Student: The target is the MoaD/ThiS family protein from Caldinitratiruptor microaerophilus.

Target sequence: MVIRLHGDLARAAGEHTARLSLESPLTVREVVTVLRGLYPGLGVGLDGRAGRVVVLRNRLPCLLDDPVTDGDLLDLIPEEP

Starting nanobody, numbered sequentially: QVQLVESGGGLVQAGGSLRLSCAASGFTENIFYMAWYRQAPGKEREWVAAIFFRVSRIKYADSVKGRFTISRDNAKNTVYLQMNSLKPEDTAVYYCYVQAYDDYWGQGTQVTVSA

Structure prediction before any mutation:
Amino acid sequence: MVIRLHGDLARAAGEHTARLSLESPLTVREVVTVLRGLYPGLGVGLDGRAGRVVVLRNRLPCLLDDPVTDGDLLDLIPEEP
Amino acid sequence: QVQLVESGGGLVQAGGSLRLSCAASGFTENIFYMAWYRQAPGKEREWVAAIFFRVSRIKYADSVKGRFTISRDNAKNTVYLQMNSLKPEDTAVYYCYVQAYDDYWGQGTQVTVSA
């Protein structure tokens, strides 16, 4: 799957695009958990804290518990505080 | 009961090698990744390397790239850190970290690299 990191997320990660090969089914929430481990300085939250992000799945709004597949495109977009 | 058992720390001369192990047991939930962190006296704990269980990825801090290798044994939930070409600045307490639903830290193992 492909994850695009927008704005300050790209700076914090050191790249604009992450590519992942899924070994097991994941949700959007679980992908964000993986990204925090891949980019320790990323400091993102999905729950309205500082560093909150909006996630698009295939360019559409999605739910955190929505399933993802290897063919999916995610966009992580930082929300303004 | 969740347990993290770290081993393999010790004293080694500069240029030497050590292999750290972390065995994770008692997990009833899926492990997303395991990682090593280290903390030198008077410094903040820093990330060293991570190996992922749910995706095919391994990542290293720039300071250890090409010298350290992280690997895992999927059958045992065990992660290894092979540390080669050790330098005095690698001296630290090395901590095992597990990210599942919750996060878990090991007790740490001391690595000391003498000049």
């Amino acid at each position: 799957m492909v994850i695009r990191l927008h704005g300050d997320l790209a700076r914090a990660a050191g790249e604009h695009t992450a590519r992942l090969s899924l070994e097991s089914p994941l949700t959007v929430r679980e992908v964000v958990t993986v990204l925090r481990g891949l980019y320790p300085g990323l400091g993102v939250g999905l729950d309205g804290r500082a560093g909150r992000v909006v996630v698009l799945r295939n360019r559409l709004p999605c739910l955190l518990d929505d399933p993802v597949t290897d063919g999916d495109l995610l966009d992580l977009i930082p929300e303004e505080p | 009961q969740v347990q993290l058992v770290e081993s393999g720390g010790g004293l080694v001369q500069a240029g030497g090698s050590l292999r750290l192990s972390c065995a994770a047991s008692g997990f009833t939930e899926n492990i997303f990744y395991m990682a090593w962190y280290r903390q030198a006296p008077g410094k903040e704990r820093e990330w060293v390397a991570a190996i992922f269980f749910r995706v095919s990825r391994i990542k290293y801090a720039d300071s250890v790239k090409g010298r350290f290798t992280i690997s895992r044994d999927n059958a045992k939930n065990t992660v290894y850190l092979q540390m080669n070409s050790l330098k005095p600045e690698d001296t630290a307490v090395y901590y095992c970290y597990v990210q599942a639903y919750d996060d878990y830290w090991g007790q740490g193992t001391q690595v000391t690299v003498s000049a």

Tutor: All structures and binding changes here are computed, and none is confirmed by measurement.

Student: Sort the binder's F32L+Q99H into one of three bins: predicted stronger, weaker or unchanged.

Tutor: About unchanged. Leu32 in CDR1 rests against the target's Glu30 and Thr33 as phenylalanine does, and His99 in CDR3 keeps glutamine's contact with Thr33. The binder's Ser56 loses a backbone hydrogen bond to the target's Ser21. The starting design remains the incumbent.

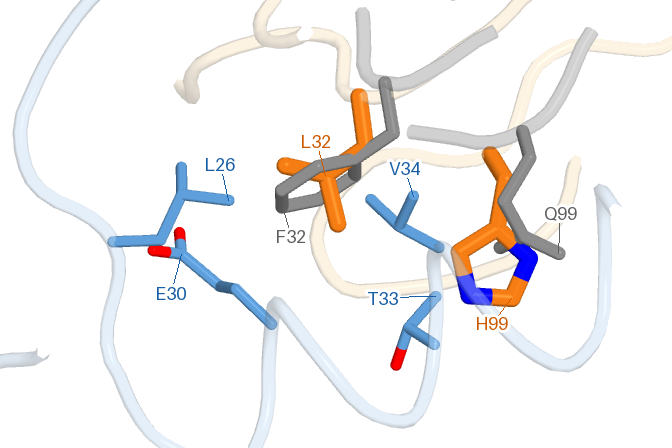
F32L+Q99H near Glu30 and Thr33, with old side chains gray, new ones orange and target residues blue. Each close-up shows one of several predicted models, with close polar atoms joined by dashes; the description keeps to bonds found in a majority of the models.

Student: Is F32R+Y33A+F52T+S56R expected to increase affinity?

Tutor: No; a large decrease is expected, and the binder cannot be placed reliably. In the incumbent, Tyr33 meets the target's Gly37, and Phe52 in CDR2 covers Val34, Gly37 and Leu38. Removing aromatic rings may expose this nonpolar patch, though no substitution can be blamed alone.

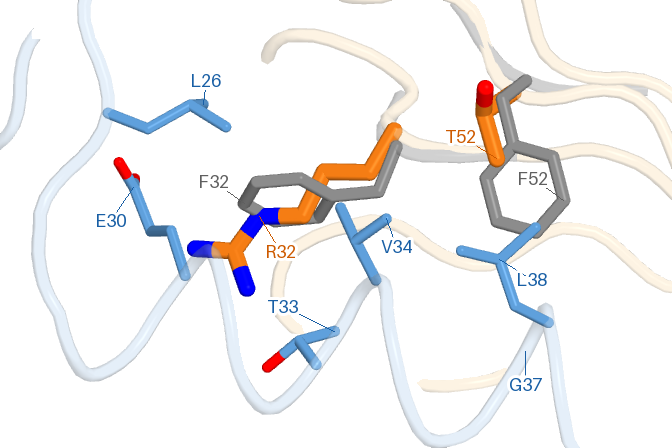
F52T and F32R laid onto the incumbent's pose, near the target's Glu30, Val34 and Leu38.

Student: Summarise the predicted binding consequence of Y33V+A50M+F52M+R54M.

Tutor: Greatly reduced binding, with no dependable pose. Ala50 has no steady contact to lose, but the Tyr33 and Phe52 rings go again. Methionine also cannot reproduce Arg54's salt bridge to the target's Glu30 or its side-chain hydrogen bonding around Ser24 and Pro25.

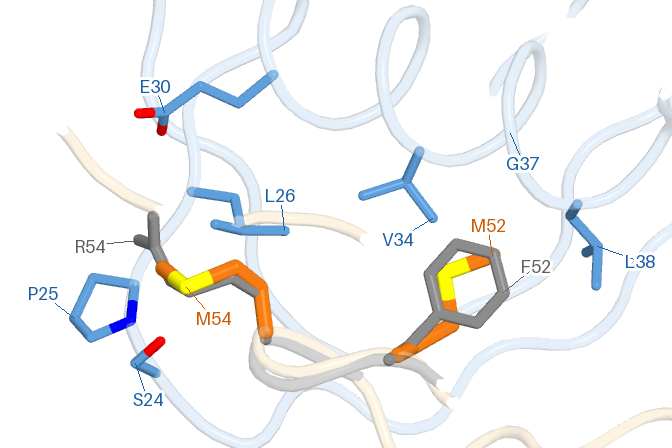
R54M and F52M near the target's Pro25, Glu30 and Val34.

Student: Which predicted bin does V55L fall into?

Tutor: Weaker binder, with an uncertain placement. Val55 in CDR2 nestles among the target's Leu20, Leu22 and Val34. Leucine is also hydrophobic but longer, so this spot probably selects for shape.

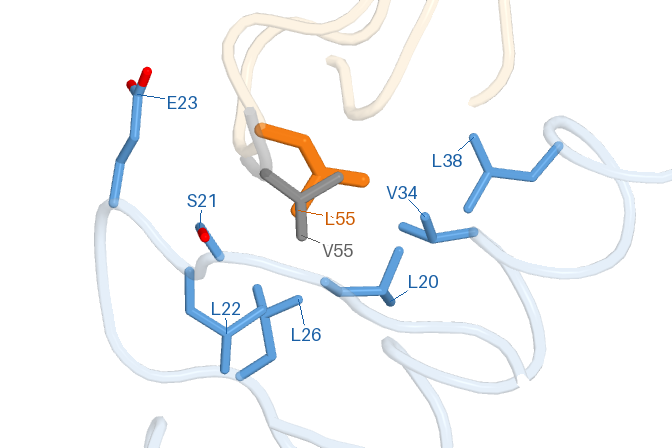
V55L among the target's Leu20, Leu22 and Val34.

Student: Should we expect R57T to raise affinity?

Tutor: No; essentially no change is expected. Arg57 hydrogen-bonds to the backbone of the target's Arg19 and lies against Leu38, whereas threonine only grazes Leu38. That hydrogen bond seems dispensable. The incumbent stays.

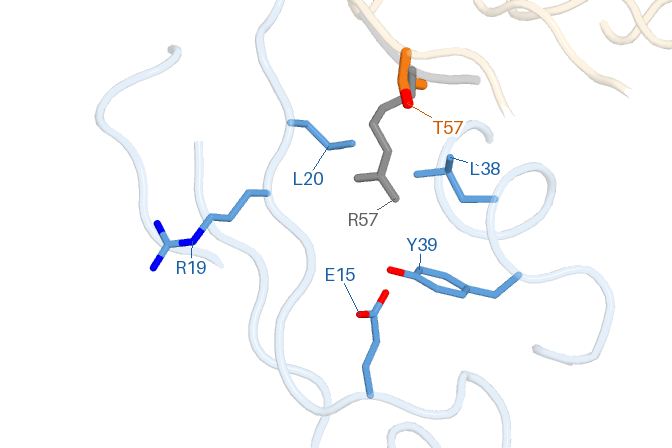
R57T near the target's Arg19 and Leu38.

Student: Summarise the prediction for F32R+Y33F+F52Y+F53R.

Tutor: Greatly reduced binding, and no trustworthy pose. Positions 33 and 52 stay aromatic, but Tyr52 brings a hydroxyl to a nonpolar patch. Arginines replace Phe32, against the target's helix, and Phe53, which only brushes Glu23. The added polarity may be the cost.

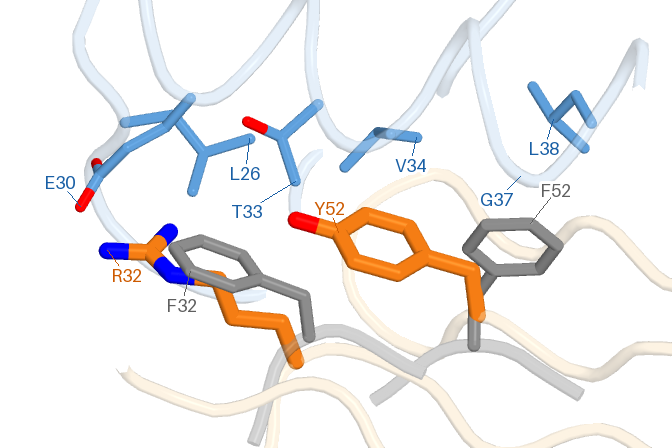
F32R and F52Y laid onto the incumbent's pose, near the target's Thr33, Val34 and Leu38.

Student: Is N30R predicted stronger, weaker or unchanged?

Tutor: Stronger, and it becomes the incumbent. Asn30 in CDR1 has no steady contact. Arginine's long, positive side chain forms a salt bridge with the target's Glu30 and a hydrogen bond to the Pro25 backbone. The binder's Arg54 gives up those same interactions, and Val55 loses touch with Leu22. Position 30 may simply be the better place from which to reach that acid.

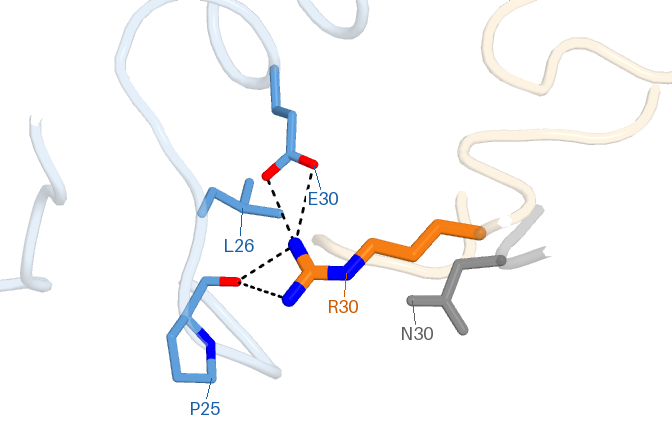
N30R beside the target's Pro25, Leu26 and Glu30.

Student: Is F32L+R57L expected to increase affinity?

Tutor: Yes, an increase is expected, and both are carried forward. Leu32 keeps the target's Glu30 and Thr33 but not Val34, while Val55 trades Val34 for Leu22. Leu57 drops the hydrogen bond to Arg19 and stays against Leu38. Leucine against leucine is a plausible hydrophobic match, but neither substitution is isolated.

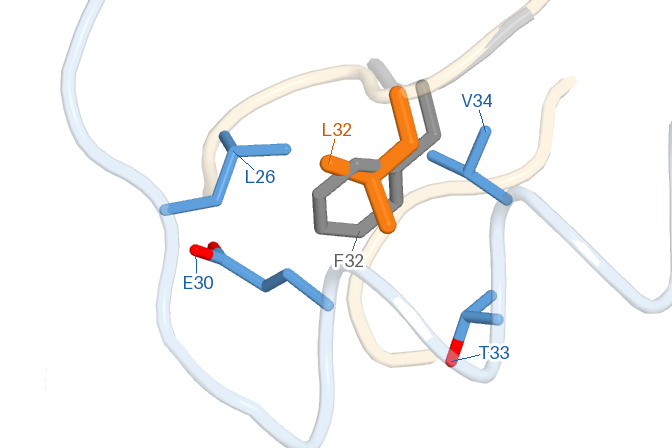
F32L near the target's Glu30, Thr33 and Val34.

Student: Summarise the predicted effect of F52N+R54E+S56K+K59Y.

Tutor: Greatly reduced binding, with the pose unresolved. Polar asparagine replaces Phe52 on the nonpolar patch, and Glu54 brings negative charge near the target's Glu23 and Glu30. The substitutions also remove Ser56, which hydrogen-bonds to Glu23, and Lys59, which bonds to the Leu38 backbone. Any of these could contribute.

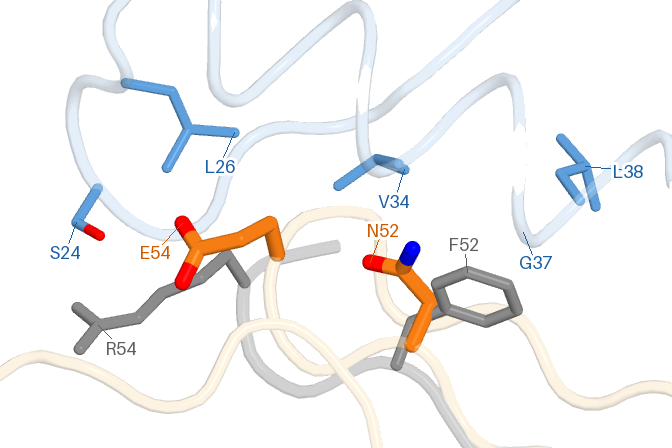
R54E and F52N laid onto the incumbent's pose, near the target's Ser24, Leu26 and Val34.

Student: Sort R30N+L32F+S56R+L57R by predicted binding.

Tutor: Weaker binder. This is the starting design plus Arg56, which lies against the target's Glu23 and makes a backbone hydrogen bond with Ser21. Asn30 lets go of Pro25 and Glu30, Arg54 takes them back, and Arg57 regains Arg19. Undoing the earlier gains probably explains the drop.

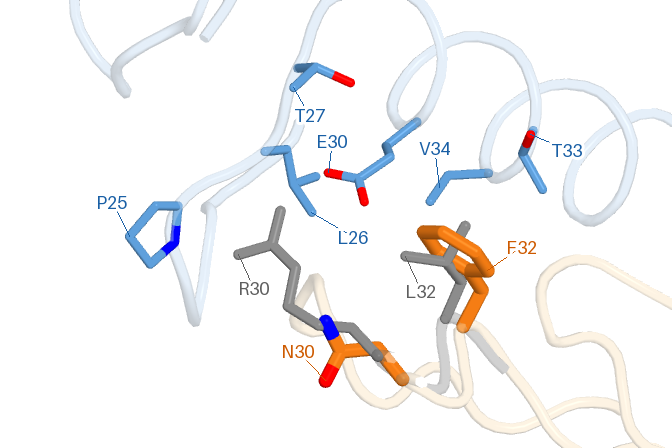
L32F and R30N near the target's Pro25, Glu30 and Thr33.

Student: Is higher affinity expected from Y33V+L57K+K59V+Q99L?

Tutor: No; a decrease is expected. Lys57 and Leu99 maintain contact with the target's Leu38 and Thr33, respectively, but Val33 hardly reaches Gly37. Val59 cannot donate lysine's hydrogen bond to the Leu38 backbone and only skims that residue. Ser56 regains its bond to Ser21, yet the thinner coverage of the helix end may matter more.

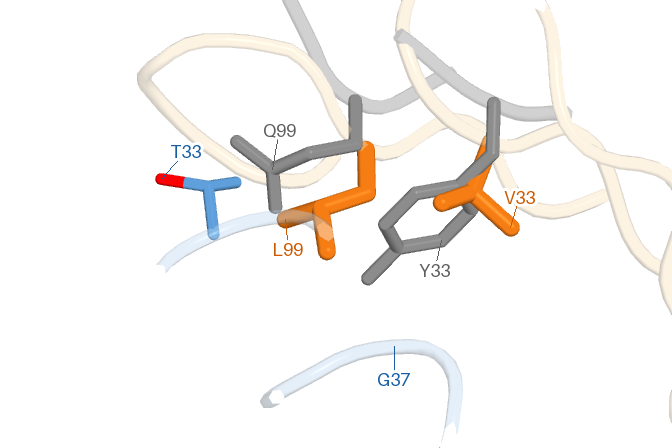
Q99L and Y33V near the target's Thr33 and Gly37.

Student: Summarise the predicted consequence of Y33E+R54P.

Tutor: Essentially unaltered binding, so the incumbent stays. Glu33 only brushes the target's Gly37. Pro54 keeps the backbone hydrogen bond with Glu23 and the contact with Leu26, while Arg30 takes over the bond to Ser24. Nonpolar contacts shift, with Leu32 gaining Val34 and Phe52 losing it. Neither Tyr33 nor Arg54 appears essential here.

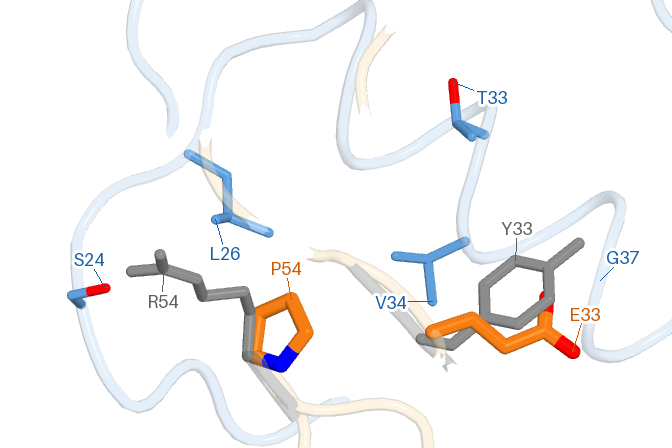
R54P and Y33E near the target's Ser24, Leu26 and Gly37.

Student: Which predicted bin for F53P?

Tutor: No appreciable change, and it is not kept. Either residue only grazes the target's Glu23, so the ring seems to contribute little. Nearby, Val55 exchanges Leu22 for Val34, which Phe52 releases.

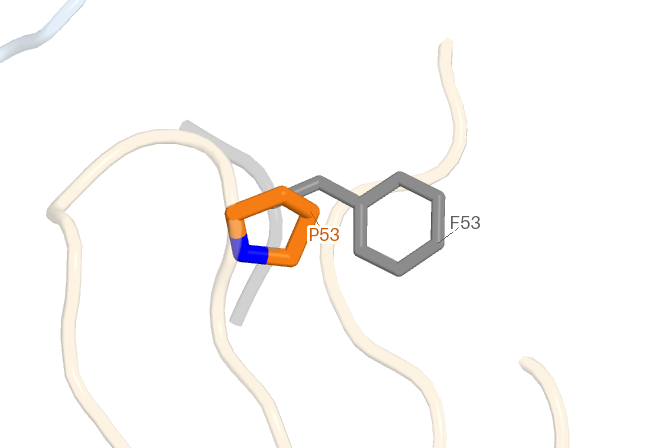
F53P, with no target residue close enough to be drawn.

Student: Is F53P+R54P+S56G+D103E expected to increase affinity?

Tutor: Yes, an increase is expected, making this the incumbent. Pro53 stays peripheral, and Pro54 holds the target's Glu23 backbone and Leu26 but loses Ser24. Gly56 gives up the hydrogen bond to Glu23, and position 103 in CDR3 has no steady contact before or after. Arg30 gains Leu26, and Val55 shifts from Leu22 to Val34. These contacts do not clearly explain the gain; adjacent prolines might stiffen CDR2 in a useful shape.

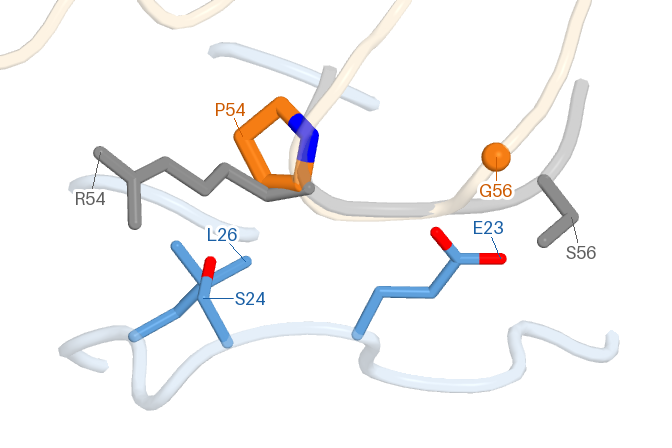
R54P and S56G near the target's Glu23, Ser24 and Leu26.

Student: Summarise the prediction for F52L+P54R+G56R+L57Q.

Tutor: Greatly reduced binding, with no reliable placement. Phe52 and Leu57, both against the target's Leu38, become smaller and more polar, respectively, while arginines replace the proline and glycine near Glu23. Every variant so far lacking Phe52 fares badly, which makes it a suspect, although it never changes alone.

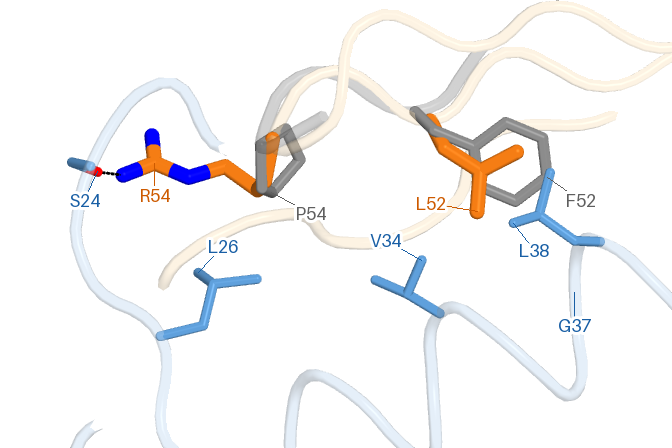
P54R and F52L near the target's Leu26, Gly37 and Leu38.

Student: Sort V55T+G56R+L57E+Q99H into its predicted bin.

Tutor: Much weaker binder. Arg56 gains a salt bridge to the target's Glu23, and His99 keeps Thr33. However, Thr55 makes only glancing contacts where valine sits firmly against Leu20 and Val34, and Glu57 sets a charge against Leu38. Threonine has valine's shape, so its hydroxyl may be unwelcome among these nonpolar residues.

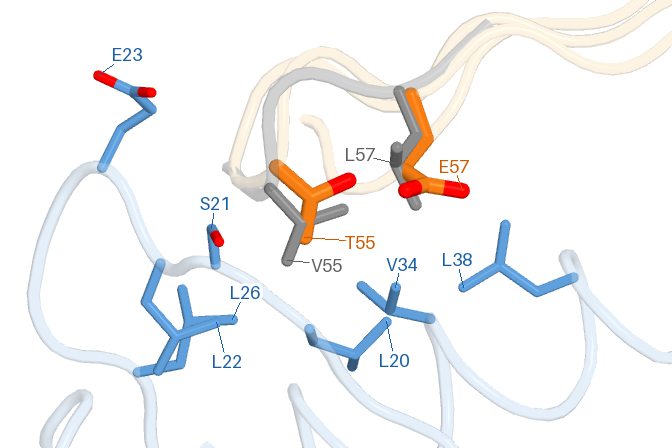
V55T and L57E near the target's Leu20, Val34 and Leu38.

Student: Is E29S+Y33E+G56R+I58T expected to increase affinity?

Tutor: Yes, an increase is expected, and this becomes the incumbent. Arg56 again forms a salt bridge with the target's Glu23, now with Val55 and Leu57 intact. Glu33 has only a faint contact with Gly37, and the binder's positions 29 and 58 have no steady contact either way. Arg30 gains a hydrogen bond to Ser24, and Leu32 reaches Val34. The salt bridge is a plausible contributor, but it is not isolated.

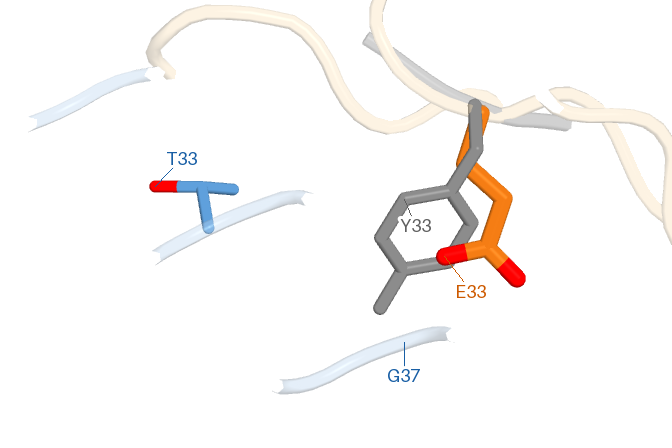
Y33E near the target's Thr33 and Gly37.

Student: Summarise the predicted binding consequence of P54R.

Tutor: Essentially unaltered binding, so proline stays. Arginine keeps the backbone hydrogen bond with the target's Glu23 and the contact with Leu26, while Arg30 loses its bonds to Ser24 and Pro25. Position 54 seems to work largely through its backbone, so proline alone is unlikely to explain the earlier gain.

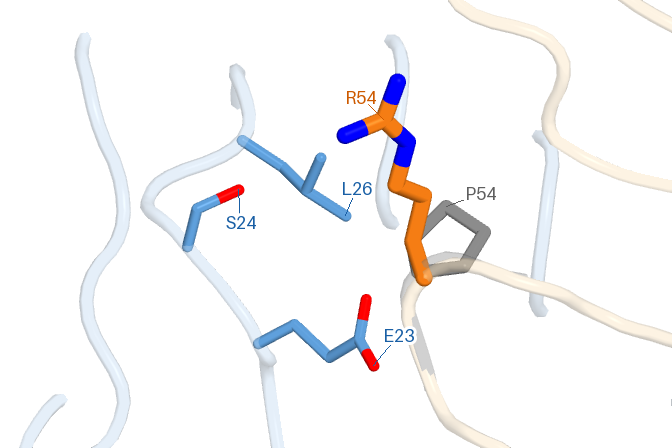
P54R near the target's Glu23, Ser24 and Leu26.

Student: Which design is best overall?

Tutor: The incumbent from the E29S+Y33E+G56R+I58T step. It is predicted to bind far better than the start, with a confidently modelled interface, and carries E29S+N30R+F32L+Y33E+F53P+R54P+S56R+R57L+I58T+D103E.

Final sequence: QVQLVESGGGLVQAGGSLRLSCAASGFTSRILEMAWYRQAPGKEREWVAAIFPPVRLTKYADSVKGRFTISRDNAKNTVYLQMNSLKPEDTAVYYCYVQAYDEYWGQGTQVTVSA

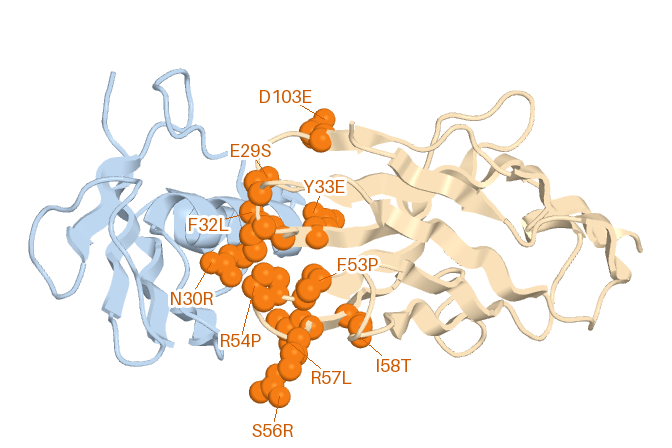
The final complex, with the target pale blue, the binder pale orange and side chains that differ from the start as orange spheres.

Student: What does this target want from a binder?

Tutor: The predictions favor a snug nonpolar centre: Phe52 over the target's Gly37 and Leu38, Val55 against Leu20 and Val34, Leu57 on Leu38, and Leu32 along the helix at Glu30, Thr33 and Val34.

Around it, they favor long, positive side chains. Arg30, the only gain traced to a lone substitution, pairs with the target's Glu30 and bonds to Ser24 and Pro25. Arg56 pairs with Glu23, and Lys59 bonds to the Leu38 backbone. Position 54, proline or arginine, supplies a backbone bond to Glu23. In CDR3, Gln99 and Tyr101 rest against the target's Thr33 and Arg29, respectively.

Positions 33 and 53 look tolerant. The predictions argue against lengthening Val55 and, from combined substitutions only, against making it polar, replacing Phe52 or putting arginine at 32.